The target is a zinc-finger domain-containing protein from an unclassified Sphingomonas.

Target sequence, possibly a single domain of the protein: MKRTIRHRCGHLQHHDIFTFTAADQTRTELRLERQRCADCMATARAEQAAADRAAIAGYALPPLTGSARQVAWADTIRTERLAKLVRSHPARIAGLAAQVDAKWWIDHRRTPDDALMQSTLSVA

Starting sequence of the 67-residue minibinder: SFKKLLSLVDWDNYDSEEQQQIEHTVYLYSKGKNDKEIEKFLKNQGFDPNGLHYYVLDEIEKKLKSQ

Computed backbone of the complex, before any changes:
Amino acid sequence: MKRTIRHRCGHLQHHDIFTFTAADQTRTELRLERQRCADCMATARAEQAAADRAAIAGYALPPLTGSARQVAWADTIRTERLAKLVRSHPARIAGLAAQVDAKWWIDHRRTPDDALMQSTLSVA
Amino acid sequence: SFKKLLSLVDWDNYDSEEQQQIEHTVYLYSKGKNDKEIEKFLKNQGFDPNGLHYYVLDEIEKKLKSQ
């Protein structure tokens, strides 16, 4: 069903909404109204990604290993997590970045920072 | 089939928003849609898929191959 949605950002966008039930259709429309439009969301995401990349630009990030599908998502996760940690834990960035298993980054995407650093501890 | 593919997903690994995206992803996959078509559809539903659909399909395909 094609619907014009006024998003939280005030922009109108056309959506071709497909759901399994009428109740799901209503929930989807309400959710869309509460979100920024696709263009505003994409812009914010790109700005955040650029800022994250810039924050860790001084570090060599070894290439991730895994399927192309895994690597695409894992690269974003690794970059975001390192950018969050670079000010408070600059000495840990190289050790964390050395984790190149894409699946590991995906599986640990919600692991708290302290536990994340512990799971990749250098042999001290 | 759609129901079979859904049974292969490790739902406990995903939050409610991710689970909603996965339901759509698996459905479209069962209809023969490719990764780009699925991405476009998810964006049209208001999601920001950042590789989740790629990852879930990869995990499903691994499980199908092992059966």

All structures and binding effects described here are computed, and experiments might show otherwise.

With E18→W + D58→S in the binder, predicted affinity for the target falls. In the starting design, E18 on helix 2 forms salt bridges with target R109 and R110, while D58 on helix 4 hydrogen-bonds to target S67 and rests against target R69. The variant cannot be placed reliably on the target. Lost charge pairing is a plausible cause, but the two replacements cannot be judged separately, and the starting design remains the baseline.

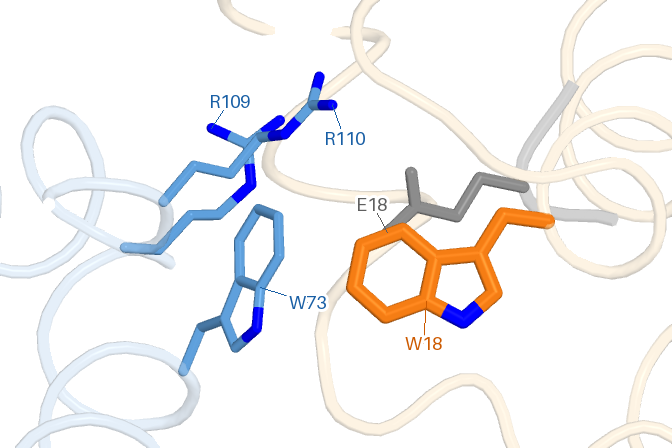
E18→W beside target W73, R109 and R110, with the old side chain in gray, the new one in orange and target residues in blue. In every panel, a dashed line is a polar contact in that particular model; the description keeps to bonds found in a majority of the models.

Here N13→Y + D58→E is examined. Predicted binding is greatly enhanced by it. Binder loop residue 13 keeps its backbone hydrogen bonds to target R109 and R110, and as tyrosine it also lies against target I106, D107 and R109 and hydrogen-bonds to D107. Binder E58 repeats the contacts of the aspartate. The added surface of the tyrosine is the likelier explanation, although neither replacement is tested alone and contacts also shift elsewhere. Both enter the baseline.

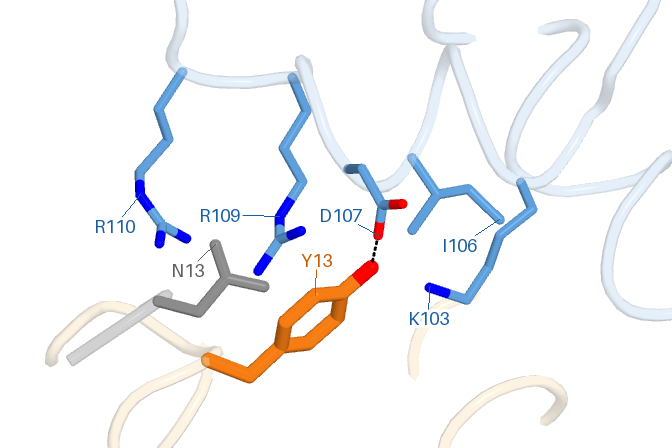
N13→Y with target K103, I106, D107, R109 and R110.

The E23→F variant is predicted to be a better binder than the baseline. This helix 2 position touches target F20 before and after, and a hydrogen bond from binder H24 to the backbone of target F18 is lost. The gain probably reflects a better chemical match, since a carboxylate is costly to shield from water beside a nonpolar ring. F23 is carried forward.

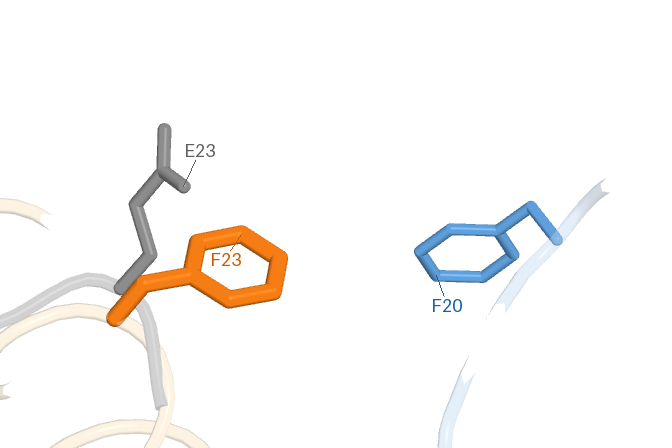
E23→F next to target F20.

With D35→T, the modelled affinity of the binder falls. D35, on helix 3, forms a salt bridge with target R69, whereas the neutral threonine makes no lasting contact with the target. The charge pair therefore appears to contribute, and the aspartate stays.

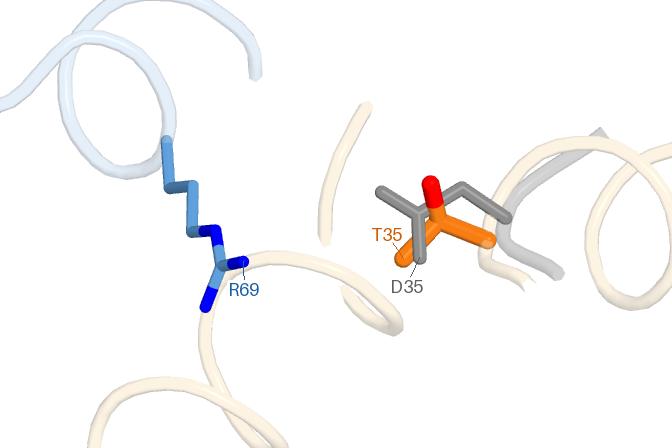
D35→T and target R69.

The next round examines L57→I. Predicted binding is essentially unaffected. The leucine on helix 4 has no consistent target partner, while the isoleucine reaches target R69, and binder Y55 gains a hydrogen bond to target K103. These additions bring no evident benefit, so the baseline keeps L57.

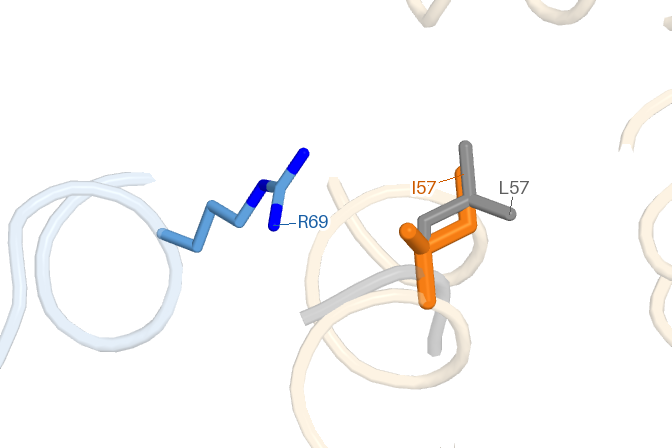
L57→I near target R69.

The F23→M variant is expected to bind about as well as the baseline. Methionine lies against target F20 as phenylalanine does, which suggests that this helix 2 site has no particular need for an aromatic ring. F23 is retained.

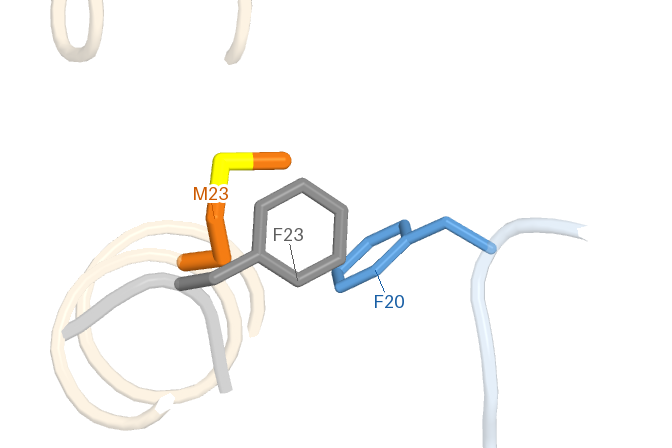
F23→M beside target F20.

With D35→L + K62→R, computed affinity falls sharply. Leucine removes the helix 3 charge that pairs with target R69, while arginine preserves the charge of a helix 4 lysine that only grazes target Q70. No dependable bound arrangement emerges. The result for D35→T points to the lost salt bridge as part of the cause, though the arginine may also contribute. Neither replacement is kept.

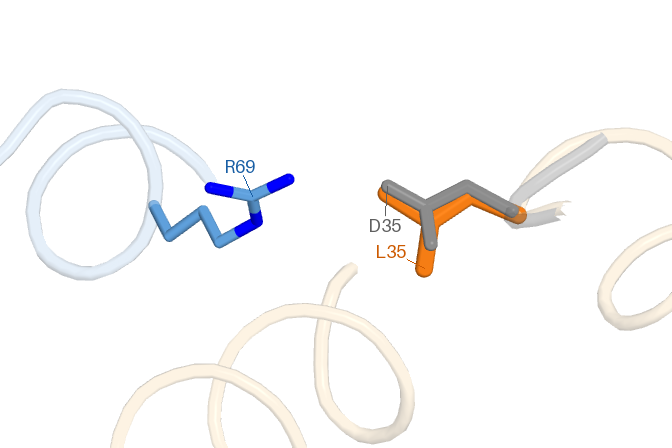
D35→L near target R69, with the variant superimposed on the earlier design's pose.

Here Y14→E + Q45→Y is examined. Predicted binding is greatly diminished by it. In the baseline, loop residue Y14 just brushes target R109 and R110, and Q45 on helix 3 hydrogen-bonds through its backbone to target R31. The variant's position on the target is too uncertain for new contacts to be read. A bulky ring may fit poorly at position 45, or the binder's loop may depend on Y14, but the contacts do not settle the matter. The baseline stands.

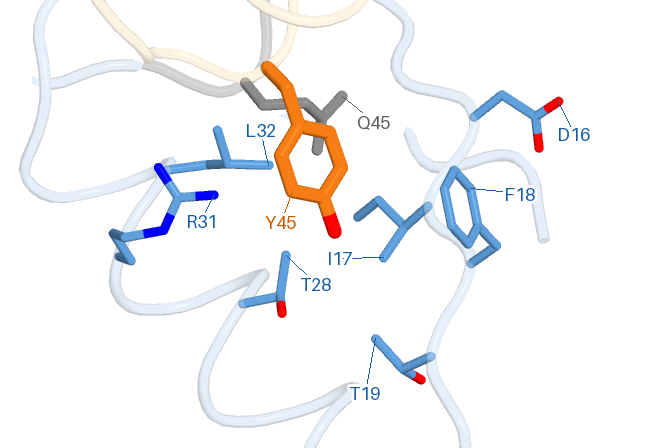
Q45→Y among target D16, I17, F18, T28, R31 and L32.

The Y13→D + Y55→M variant is predicted to be a far worse binder than the baseline. Binder Y13 ordinarily touches target I106 and hydrogen-bonds to target D107, while Y55 on helix 4 nestles among target Q70, W73, K103 and I106. Without the two rings, no convincing complex is obtained. Lost packing and repulsion between the new aspartate and target D107 are both plausible causes. Both tyrosines stay.

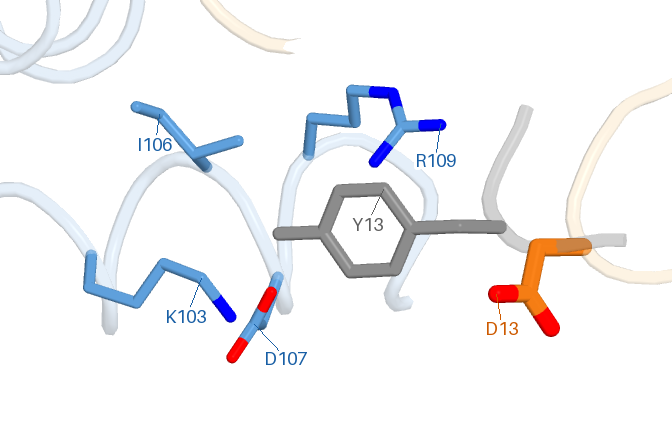
Y13→D with target K103, I106, D107 and R109.

With D48→Q, predicted affinity stays about where it was. This binder loop residue gives up its salt bridge to target R45 but still leans on that arginine and now touches target M41. Nearby, binder N50 trades contact with target T76 for a hydrogen bond to target W73, and binder G46 and F47 lose their backbone bonds to target R45. Gains and losses seem to cancel, and D48 remains.

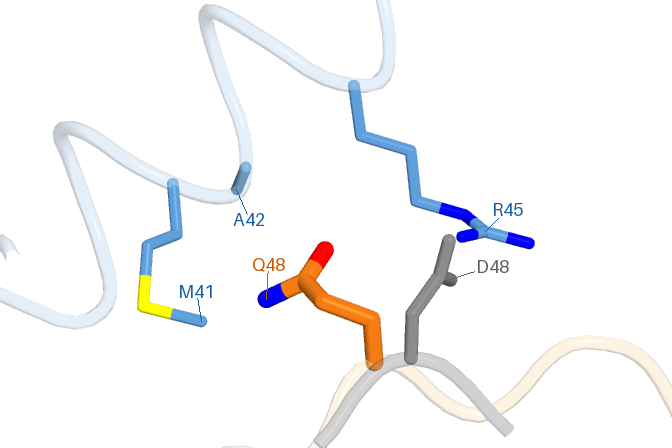
D48→Q alongside target M41, A42 and R45.

This round examines G51→Y, which leaves modelled binding largely unaffected. The loop glycine scarcely reaches target W73, whereas tyrosine lies against both target A72 and W73. The backbone bonds from binder G46 and F47 to target R45 again disappear, with G46 bonding to target Q35 instead. That rearrangement may offset the added packing, and the replacement is not adopted.

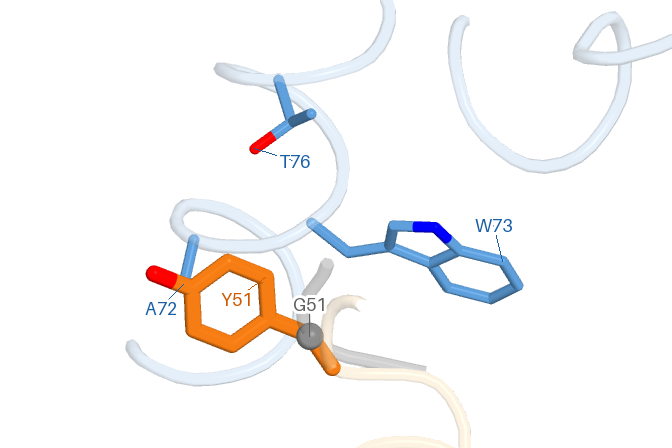
G51→Y with target A72, W73 and T76.

The E18→Q variant is computed to be a much worse binder than the baseline. Glutamine is nearly the same size as glutamate but is neutral, so the salt bridges from helix 2 to target R109 and R110 give way to a hydrogen bond to R109. Because little else changes, the result suggests that losing this charge is costly when no other contact makes up for it. E18 is kept.

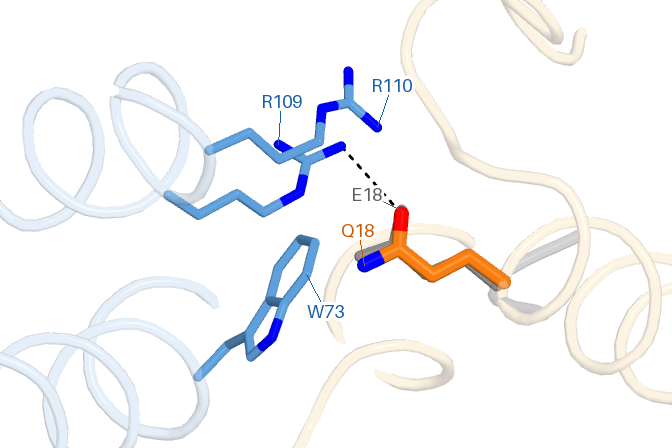
E18→Q near target W73, R109 and R110.

With F23→V, expected affinity is about unchanged. The short valine no longer holds contact with target F20. Elsewhere, binder N50 gains a backbone bond to target W73 and binder G46 loses its bond to target R45. Since phenylalanine, methionine and valine fare alike, the earlier gain on helix 2 may owe more to removing glutamate than to close packing. The baseline keeps F23.

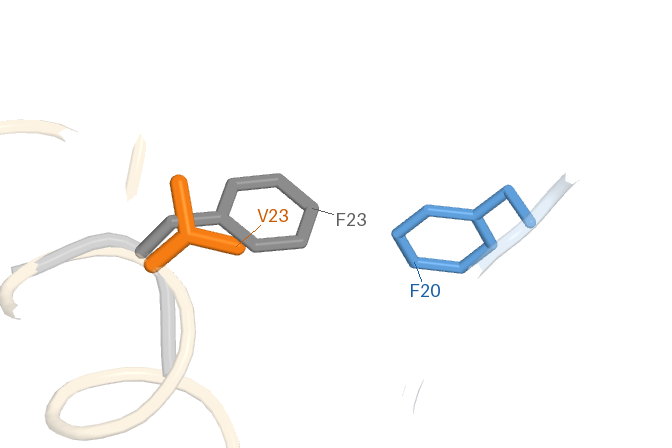
F23→V and target F20.

Here Y55→V is examined. Predicted binding is diminished by it. Valine keeps the helix 4 contact with target W73 and picks up target R69, but loses target Q70, K103 and I106. A small branched side chain apparently cannot span the surface that tyrosine covers, and the replacement is set aside.

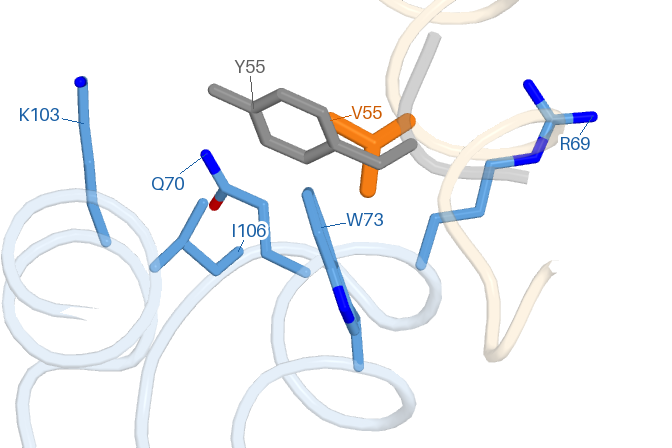
Y55→V among target R69, Q70, W73, K103 and I106.

The Y55→L variant is modelled as a far worse binder than the baseline. Of the tyrosine's partners, leucine retains only target W73. Binder Y13 also shifts its packing from target I106 to D107, and contacts around binder residues 45 to 47 rearrange. Nonpolar character alone thus seems insufficient at position 55, although the contacts do not clearly explain why leucine costs more than valine. Y55 stays.

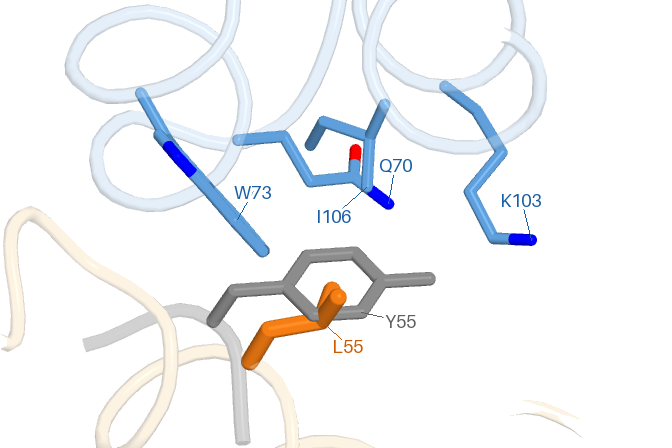
Y55→L with target Q70, W73, K103 and I106.

With N44→S, predicted affinity falls. The asparagine on helix 3 hydrogen-bonds to target H15 through both its backbone and its side chain, and serine keeps only the backbone bond. Its hydroxyl probably lacks the reach of the amide, and N44 is retained.

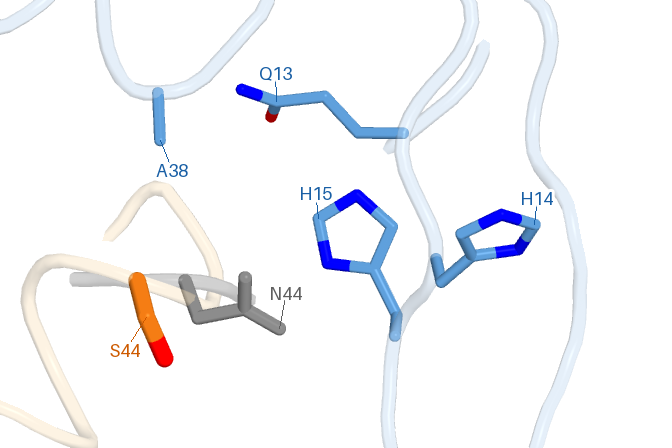
N44→S near target Q13, H14, H15 and A38.

The following round examines G46→L + E58→Y. Computed binding is diminished by the pair. In the binder's loop, leucine keeps the backbone bond to target R45 and adds contact with target L32, Q35 and A38. On helix 4, tyrosine lies against target S67 and R69 but lacks the glutamate's hydrogen bond to S67. Binder D48 also comes close to the like-charged target E80. These polar penalties, or the loss of glycine's flexibility, may outweigh the extra packing, but neither replacement can be singled out. Both are dropped.

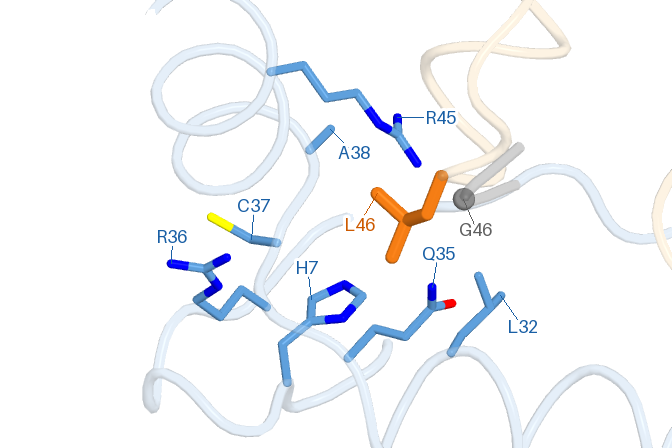
G46→L with target L32, Q35, A38 and R45.

The Y54→A variant is predicted to be a far better binder than the baseline. This helix 4 residue touches target R69 as either tyrosine or alanine, so the contacts alone do not explain the gain. One possibility is that the ring crowds an arginine that binder D35, E58 and E61 also engage. Another is that alanine stabilizes the helix. A54 joins the baseline.

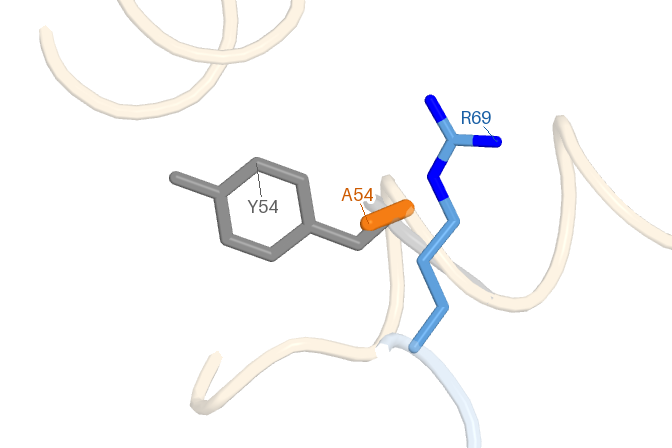
Y54→A beside target R69.

With E18→Y + F41→Y, modelled affinity stays roughly where it was. Binder residue 18 exchanges its salt bridges with target R109 and R110 for contact with target W73, and binder D15 takes over the pairing with both arginines. On helix 3, where F41 only skims target D16, tyrosine hydrogen-bonds to the backbone of target D16 and F18 and rests against F18. Binder Y55 also gains a hydrogen bond to target K103. Such compensation may explain why losing E18 is tolerated here, unlike in E18→Q. The pair is not adopted.

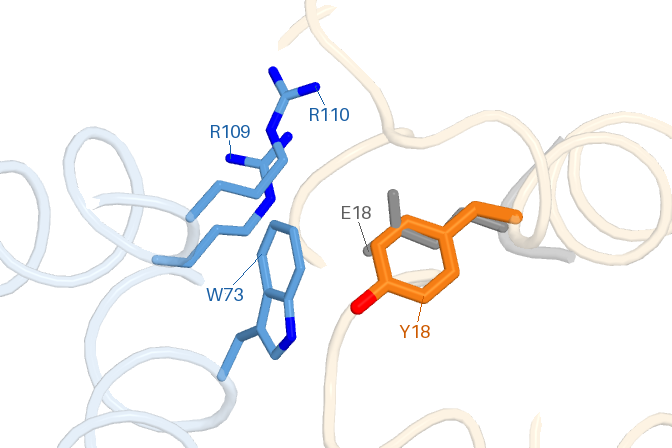
E18→Y with target W73, R109 and R110.

The best design overall carries N13→Y + E23→F + Y54→A + D58→E. It is predicted to bind far better than the starting design, and its interface is modelled with confidence.

Final sequence: SFKKLLSLVDWDYYDSEEQQQIFHTVYLYSKGKNDKEIEKFLKNQGFDPNGLHAYVLEEIEKKLKSQ

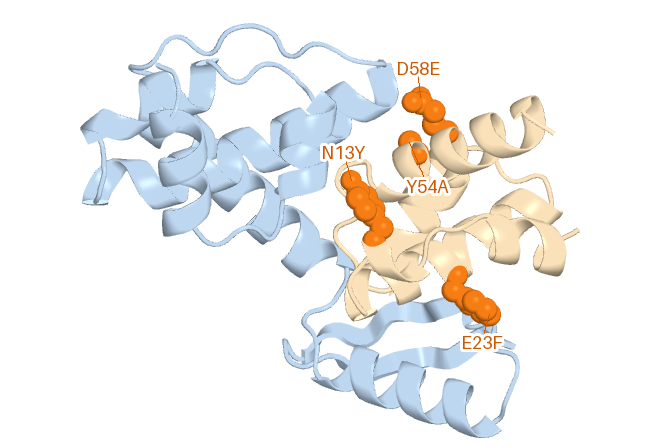
The whole final complex, with the target in pale blue, the binder in pale orange and the side chains that differ from the start as orange spheres.

For this target, the predictions favor a binder that meets the arginines at 69, 109 and 110 with acidic side chains. Binder D35 pairs with target R69, which E58 and E61 also contact, and binder E18 pairs with target R109 and R110. They favor tyrosine at binder position 55, spanning target Q70, W73, K103 and I106, and probably at position 13, whose benefit is seen only together with E58. Binder position 44 does better with asparagine than serine opposite target H15, position 23 with a nonpolar residue than glutamate near target F20, and position 54 with a small alanine than tyrosine beside target R69.

The predictions disfavor neutralizing binder D35, removing the charge of E18 without compensation, and reducing Y55 to an aliphatic side chain. Added contact at binder positions 51 and 57 brings no predicted gain, so a side chain's charge and fit appear to matter more than how much of the target it touches.